# Substitutions in a minibinder against an AraC family regulator

The site on this AraC family transcriptional regulator, from a Calditrichota bacterium, posed a mixed chemical problem. Aromatic and small aliphatic side chains lay among charged and polar groups, spread over helix, strand and loop. A binder had to cover the nonpolar surface while leaving the polar groups with partners or access to water.

Target sequence: MKNDFHTLFPLEALYAGIRQNSPPFVEIPETEIPQPQRQLLAHSNDMTPTLESFYRQNIALNVLHKTVTDEYLHRMVTLDCENDEPVLFGAICIHLLQFPEPIRSKTLACRQPLGGILRDHPLPHSSEPLFFFRVLSDAVINRAFGMTQSRWLFGRLNRLLLPDGQPLVEVVEILPETSPK

Starting minibinder, 93 residues: DNFALIQSAIIKLFKLMRQYATGEITKEEAKKKLDEVEKRAKKKVEKRLKEIKDPEEKEELKDDFDYFKEIHSSMIDFVKNELGKNWSFDPNQ

Computed backbone of the complex, before any changes:
Amino acid sequence: MKNDFHTLFPLEALYAGIRQNSPPFVEIPETEIPQPQRQLLAHSNDMTPTLESFYRQNIALNVLHKTVTDEYLHRMVTLDCENDEPVLFGAICIHLLQFPEPIRSKTLACRQPLGGILRDHPLPHSSEPLFFFRVLSDAVINRAFGMTQSRWLFGRLNRLLLPDGQPLVEVVEILPETSPK
Amino acid sequence: DNFALIQSAIIKLFKLMRQYATGEITKEEAKKKLDEVEKRAKKKVEKRLKEIKDPEEKEELKDDFDYFKEIHSSMIDFVKNELGKNWSFDPNQ
Repeated sequence: MKNDFHTLFPLEALYAGIRQNSPPFVEIPETEIPQPQRQLLAHSNDMTPTLESFYRQNIALNVLHKTVTDEYLHRMVTLDCENDEPVLFGAICIHLLQFPEPIRSKTLACRQPLGGILRDHPLPHSSEPLFFFRVLSDAVINRAFGMTQSRWLFGRLNRLLLPDGQPLVEVVEILPETSPK
Repeated sequence: DNFALIQSAIIKLFKLMRQYATGEITKEEAKKKLDEVEKRAKKKVEKRLKEIKDPEEKEELKDDFDYFKEIHSSMIDFVKNELGKNWSFDPNQ
């Protein structure tokens, strides 16, 4: 069954948690993503290693907002290059109970990007991009990227799955404007 | 904590809306499951309200639960009426 509408979970849930409207978006095919954003979005690998390879820098986690429950860690973050320059805005739902120690505790500590933790403590998983979109940046995203004007940015909705198909992570990943056009 | 209770319920509502949007659940299943989240959240909030002694803390939880109910009602109305291509909720309207 196919419905006419789209949702960017967990972005919309996090925006509701801060009592703000989520930004408007339009689903687009991979081919409408310009470079270099396409190479950073249109893949089935973890995002942190992808960004580290592209920028040739370590990537740090910066938490903008989080909610912790017994089952889930929900957070709105940036991933920053070494000069504290944000290169990704992320909205992530992490299924905590699916992670063994020490991954679970390290993830809760919010000191390192999940992709870095999983590199250091391998856990079999797959990455499944669900669709790509353009989104009109709002006050939240603009502040996160240090932007003063709304811009159409590109992103993806992605899932990380265990080999048995159980979800580990549901994530919206949005890239900044990396070149003037 | 009181905030986590409400936020957990909100998150569950949005997960169901994603499932409905992708066709993982039907319109009838979505309505039922959205109402189940509301019922379960109501029970937890009523129990928690009996435990709270500080009147300001109690009023804050009631306000947060009212906000959750507005989101739930908006989602139910959308699912019932198919009010357009996209659902959205403006917390300031």

All structures and outcomes were computed rather than measured, so every effect on binding is a prediction.

At the start, the binder's helix 1 lay across target Phe5, Phe9, Ala13 and His74, while its helix 3 and C-terminal loop met the target's Arg19 to Asn21 segment. Each mutant of the binder was made from the running best and compared with it.

## 1. R18G+A21I

Under R18G+A21I, the predicted interface became weaker, and the starting design was retained. Binder Arg18 had rested against target Phe9, and binder Ala21 against target Phe5. The mutant could not be placed reliably. Glycine may have loosened the helix, or isoleucine crowded a tight spot, but the effects were not separated.

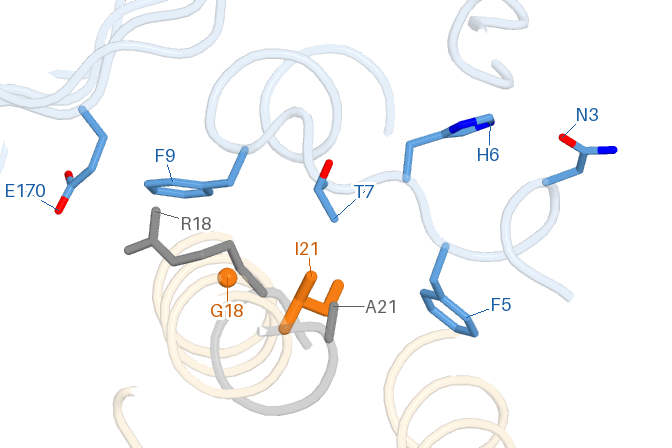
R18G+A21I, with old side chains in gray, new ones in orange and target residues, including Phe5, Phe9 and Glu170, in blue. The close-ups each come from a single predicted structure, whose polar contacts are dashed; the description keeps to bonds found in a majority of the models.

## 2. I11H+F14R

I11H+F14R was evaluated for its effect on binding, and the prediction was strongly unfavorable. Binder Ile11 had contacted target Phe9 and His74, while binder Phe14 covered target Phe9, Glu12, Ala13 and Ala16. No dependable pose emerged, plausibly because polar side chains suited this largely nonpolar patch poorly. The pair was discarded.

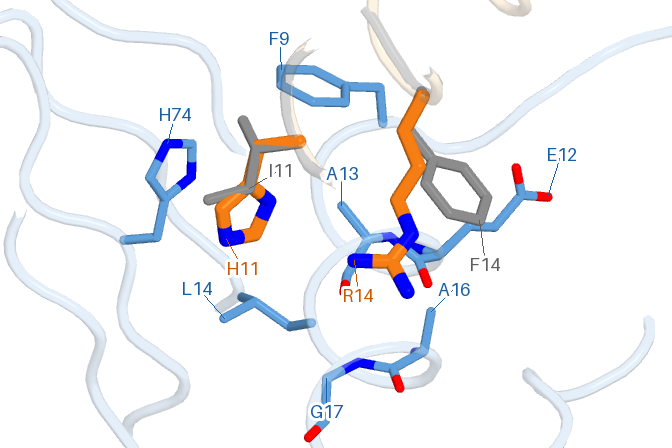
I11H+F14R laid onto the earlier design's pose, near target Phe9, Ala13, Ala16 and His74.

## 3. N86L+P91W

For N86L+P91W, the computed binding call was essentially unchanged, and neither substitution was kept. Binder residue 86 only grazed the target in either form. Binder Pro91 had lain against target Arg19, Gln20 and Asn21, whereas tryptophan merely brushed Asn21. The contacts did not explain why this loss was tolerated.

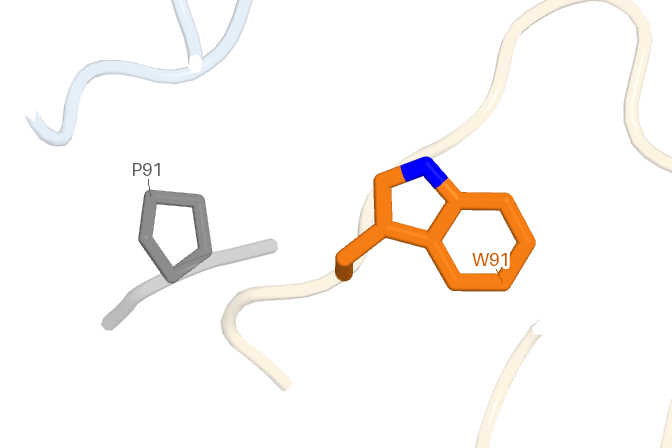
P91W, with the old binder laid onto the new pose and no target residue close enough to draw.

## 4. F14R

All told, the F14R mutant was predicted to bind far more weakly and was dropped. This substitution alone was enough to leave the binder without a reliable pose. Arginine might have paired with target Glu12, but it probably could not replace a phenyl ring over target Phe9, Ala13 and Ala16, where burying a charge would be costly.

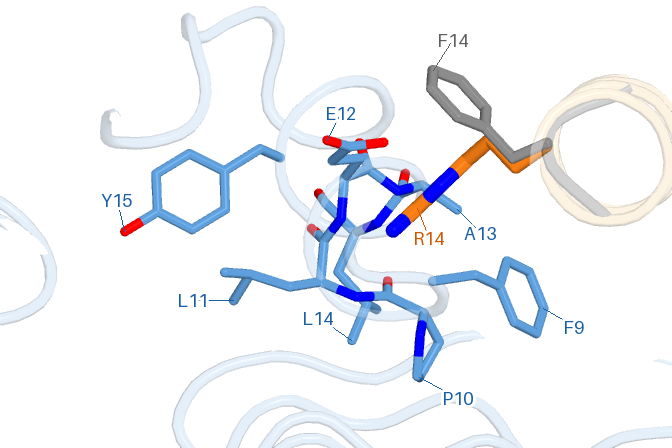
F14R laid onto the earlier design's pose, near target Phe9, Glu12 and Ala13.

## 5. F14Y+N86T

The predicted affinity of F14Y+N86T declined from the running best, which stayed in place. The model gave no trustworthy placement. Binder Phe14 had been well packed and binder Asn86 peripheral, so the added hydroxyl was the likelier cause, although the pairing left this unproven.

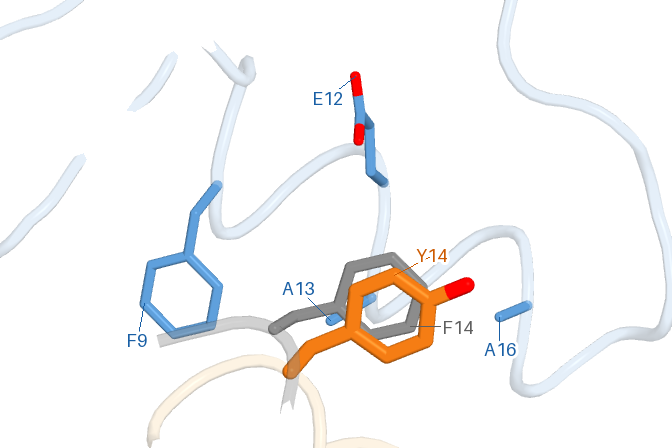
F14Y beside target Phe9, Glu12, Ala13 and Ala16.

## 6. I11F

Here I11F raised predicted binding and became the running best. Binder Phe11 kept the contacts of isoleucine with target Phe9 and His74 and also reached target Ala13 and Leu14. The larger ring apparently filled nonpolar space well enough to outweigh a lost contact between binder Ser8 and target Thr69.

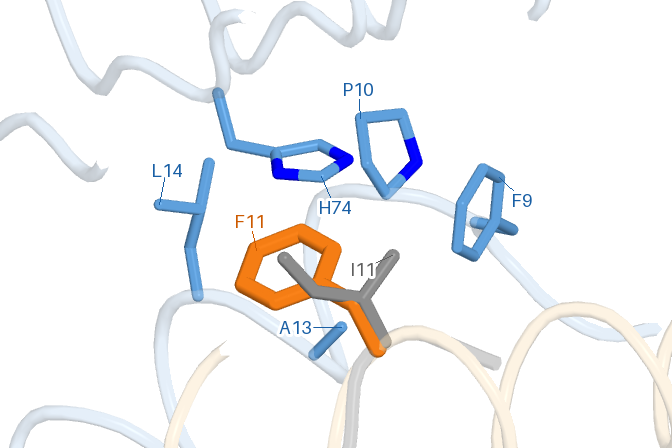
I11F among target Phe9, Ala13, Leu14 and His74.

## 7. T22Q

Under T22Q, the modeled interface became neither clearly stronger nor weaker, and threonine stayed. Binder Thr22 skimmed target Met1 and Lys2, and glutamine added only a faint touch on target Leu130, as expected of a position on the rim.

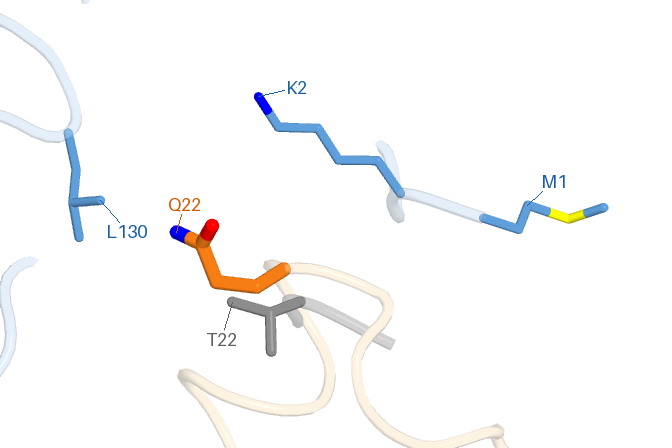
T22Q near target Met1, Lys2 and Leu130.

## 8. A4V+F11Y

A4V+F11Y was assessed for binding, and the computed call was unfavorable, so neither substitution advanced. Binder residue 4 remained marginal. At binder position 11, tyrosine kept target Ala13, Leu14 and His74 but exchanged Phe9 for Thr67. Binder Phe3 also left target Gly17, and binder Gln7 lost its hydrogen bond to target Thr67. Accommodating the hydroxyl may have shifted the helix, though A4V could have contributed.

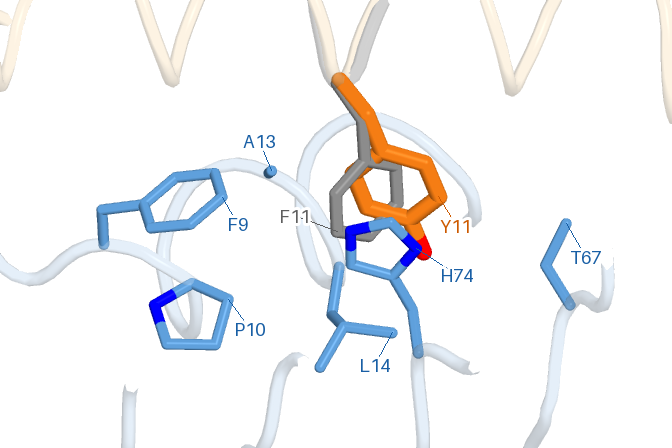
F11Y among target Phe9, Ala13, Leu14, Thr67 and His74.

## 9. K15I

For K15I, predicted binding was weakened relative to the running best, and lysine was retained. Binder Lys15 had lain against target Phe9 and Tyr72 and hydrogen-bonded to the latter. Isoleucine preserved the packing but not the bond. Its short, branched side chain perhaps could not reach any new partner in compensation.

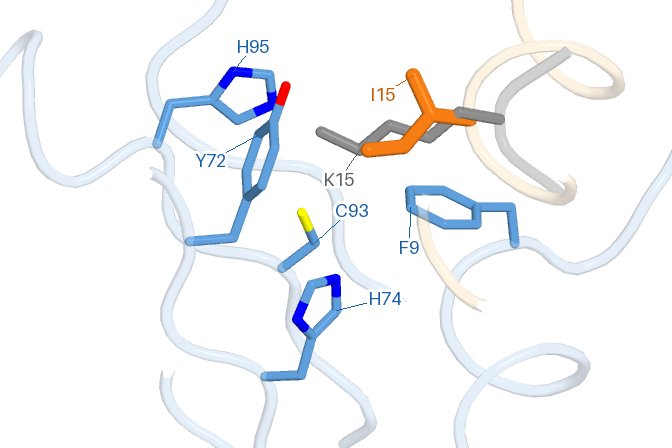
K15I near target Phe9, Tyr72 and His95.

## 10. F3Y

Overall, the F3Y mutant was predicted to bind more strongly and was carried forward. The binder's ring stayed against target Gly17, while tyrosine added packing with target His65 and hydrogen bonds to both His65 and the Gly17 backbone. Binder Gln7 switched its hydrogen bond from target Thr67 to the backbone of target Ala13. The hydroxyl probably helped because polar partners lay within reach.

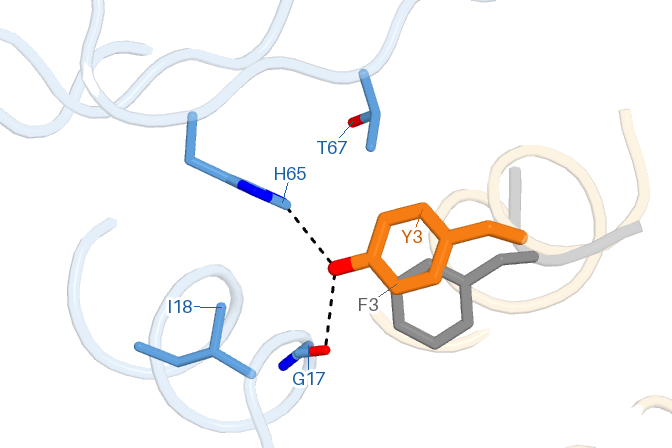
F3Y beside target Gly17, Ile18, His65 and Thr67.

## 11. F11D+A21I

The computed affinity of F11D+A21I fell far below the running best, and the pair was rejected. No credible pose remained. Aspartate replaced the binder ring that had contacted target Phe9, Ala13, Leu14 and His74, presumably an expensive place to bury a carboxylate. A21I, facing target Phe5, was again not isolated.

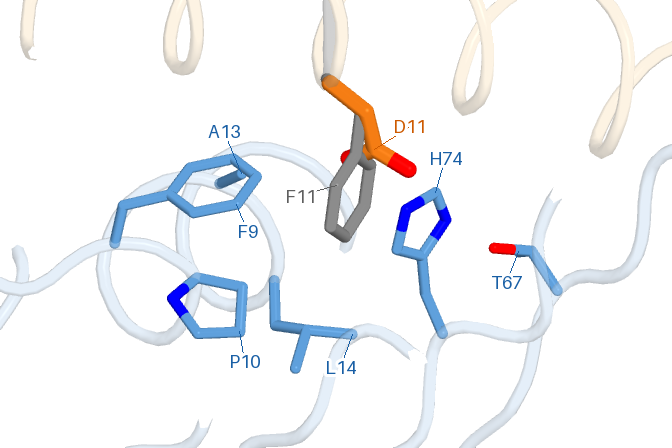
F11D laid onto the earlier design's pose, among target Phe9, Ala13, Leu14 and His74.

## 12. E82D+F89Y

Here E82D+F89Y lowered predicted binding and was set aside. Binder residue 82 lost a glancing contact with target Asn3, and binder residue 89 still only brushed target Asn21. Elsewhere, binder Lys15 lost its hydrogen bond to target Tyr72 and binder Tyr20 left target Phe5, although binder Asp63 gained a salt bridge to target Arg19. The loop substitutions may therefore have acted indirectly.

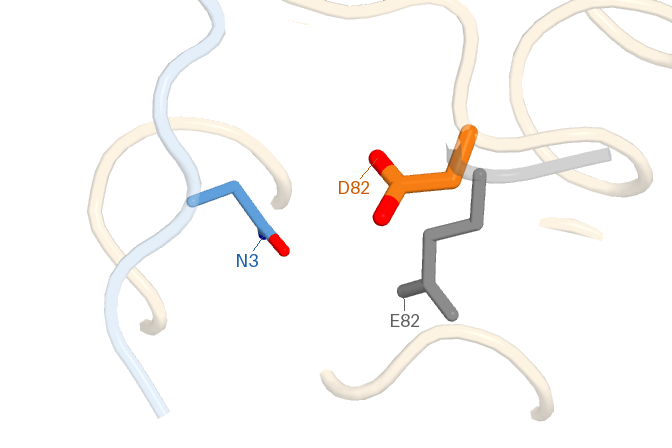
E82D near target Asn3.

## 13. K15Y+R18H

Under K15Y+R18H, the predicted interface became stronger, and both substitutions joined the running best. Both binder positions stayed against target Phe9. Binder Tyr15 gave up the hydrogen bond to target Tyr72 but reached target His95 and Glu170, which isoleucine had not. Binder His18 also met Glu170, and the charge of Arg18 no longer sat beside target Arg159. Wider packing, reduced repulsion or both could account for the gain.

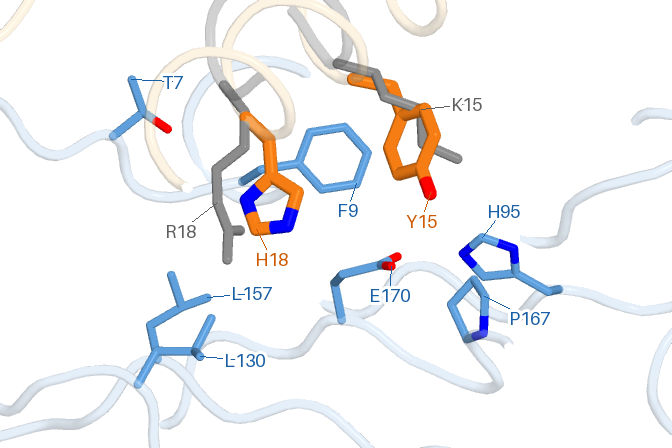
K15Y+R18H near target Phe9, His95 and Glu170.

## 14. F14Q+Y20F

F14Q+Y20F was evaluated for binding, and the prediction was strongly unfavorable, leaving the running best in place. Binder Phe20 kept the backbone hydrogen bond to target Asn3 and the contact with target Phe5. Binder Gln14 still met target Phe9, Glu12 and Ala13 but lost Ala16. These modest changes hardly explained so large a decline, although loss of the ring at position 14 fitted the F14R result.

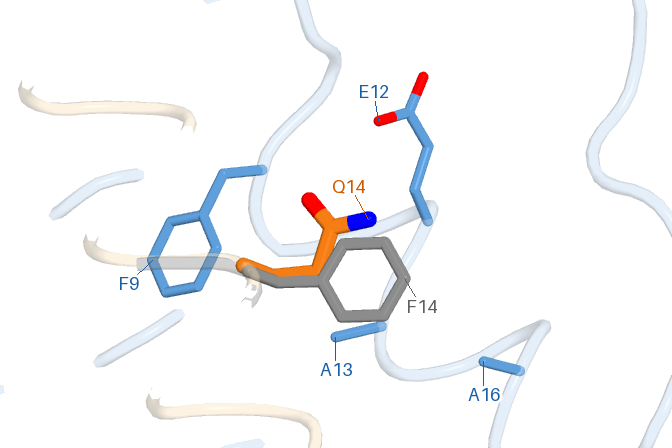
F14Q beside target Phe9, Glu12, Ala13 and Ala16.

## 15. Q7L+P91V

For Q7L+P91V, computed binding improved relative to the running best, and the pair was adopted. At binder position 7, leucine traded a hydrogen bond to the target Ala13 backbone and contact with target Thr67 for packing against target Gly17. Binder Val91 held target Arg19 and Gln20 and formed a backbone hydrogen bond to Asn21, possibly using the amide hydrogen that proline lacks.

Binder Ser8 also bonded to target Asp70, and binder Phe11 reached target Thr67 and Thr69, while binder Tyr3 lost its bond to target His65. Neither substitution could be credited alone.

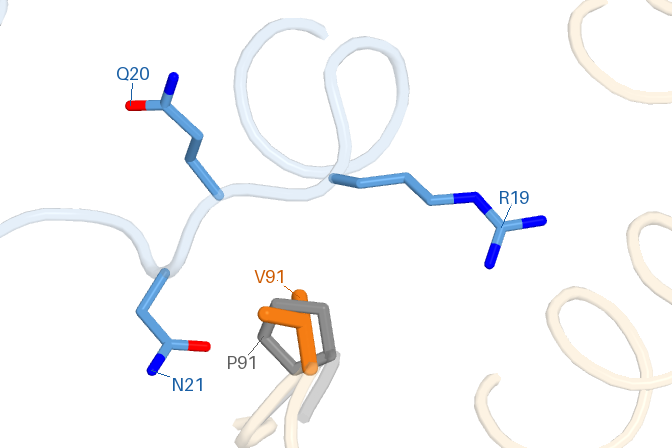
P91V beside target Arg19, Gln20 and Asn21.

## 16. T22Q

All told, T22Q in this newer background was predicted to bind about the same and was not kept. Glutamine extended the binder's faint contacts with target Met1, Lys2 and Leu130 to Leu157, while binder Met17 lost contact with target Phe5. The position again appeared peripheral.

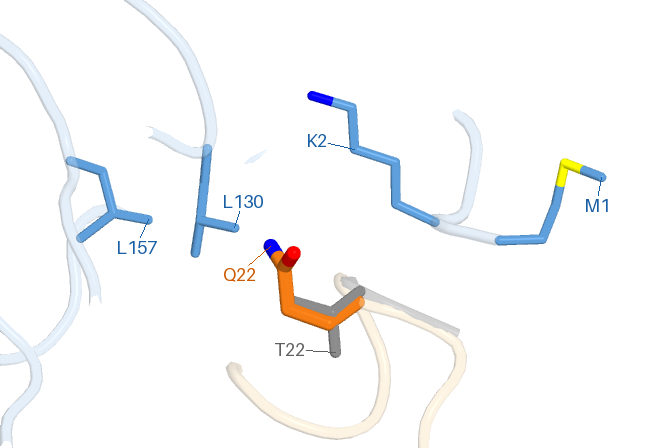
T22Q near target Met1, Lys2, Leu130 and Leu157.

## 17. E82Q

The predicted affinity of E82Q showed no real departure from the running best, so glutamate stayed. Binder Glu82 had no persistent partner, whereas glutamine lay against target Phe5. That ring was already contacted by other binder residues, which may have left little to gain.

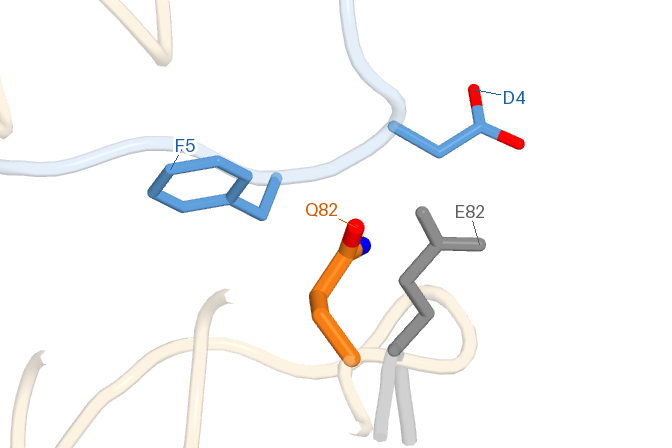
E82Q near target Asp4 and Phe5.

## 18. N86H

Here N86H kept modeled binding roughly steady and was not adopted. Binder His86 preserved the hydrogen bond to the target His6 backbone, lost the packing there, and added a hydrogen bond to target Glu12 and contact with target Phe25. The new interactions may simply have offset the old packing and the cost of shedding water.

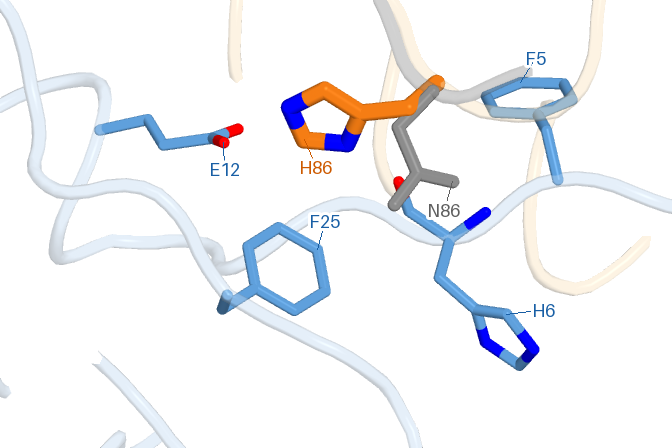
N86H near target Phe5, His6, Glu12 and Phe25.

## The resulting design

Mutant 15 was the overall best, carrying F3Y+Q7L+I11F+K15Y+R18H+P91V. It was predicted to bind far better than the start, and its interface was modeled with confidence.

Final sequence: DNYALILSAIFKLFYLMHQYATGEITKEEAKKKLDEVEKRAKKKVEKRLKEIKDPEEKEELKDDFDYFKEIHSSMIDFVKNELGKNWSFDVNQ

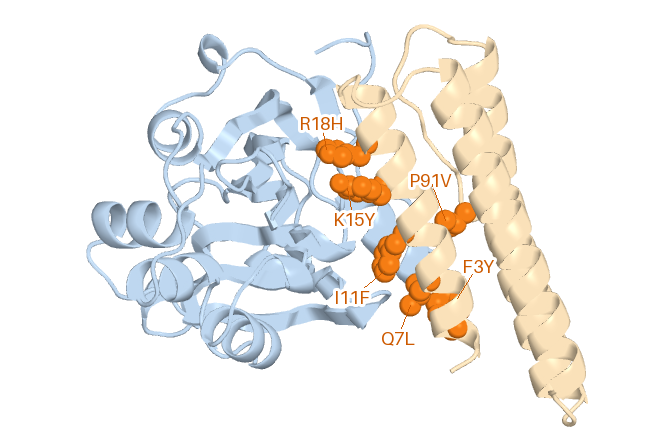
The whole final complex, with the target in pale blue, the binder in pale orange and side chains that differ from the start as orange spheres.

## What this target wants from a binder

The predictions favored an aromatic center on binder helix 1, with Phe11 against target Ala13, Leu14 and His74, and Phe14 over target Phe9, Ala13 and Ala16. Tyrosine suited binder position 3, where it could bond to the target Gly17 backbone. Binder Tyr15 and His18 were favored as a pair around target Phe9, as were the aliphatic binder residues Leu7 and Val91 against target Gly17 and the Arg19 loop.

Other modeled contacts were never tested singly. Binder Met17, Tyr20, Ala21 and Phe78 surrounded target Phe5, binder Asp64 and Tyr67 held target Arg19, and binder Lys12 and Glu24 formed salt bridges with target Asp70 and Arg159, respectively.

The predictions most disfavored charged or polar replacements at binder positions 11 and 14. Even mutants with tyrosine there fared worse, although only F14R was tested alone. Isoleucine at binder position 15 was also unfavorable, while R18G, A21I and E82D+F89Y were suspect only in combination. Extra contacts at binder positions 22, 82 and 86 brought no predicted benefit.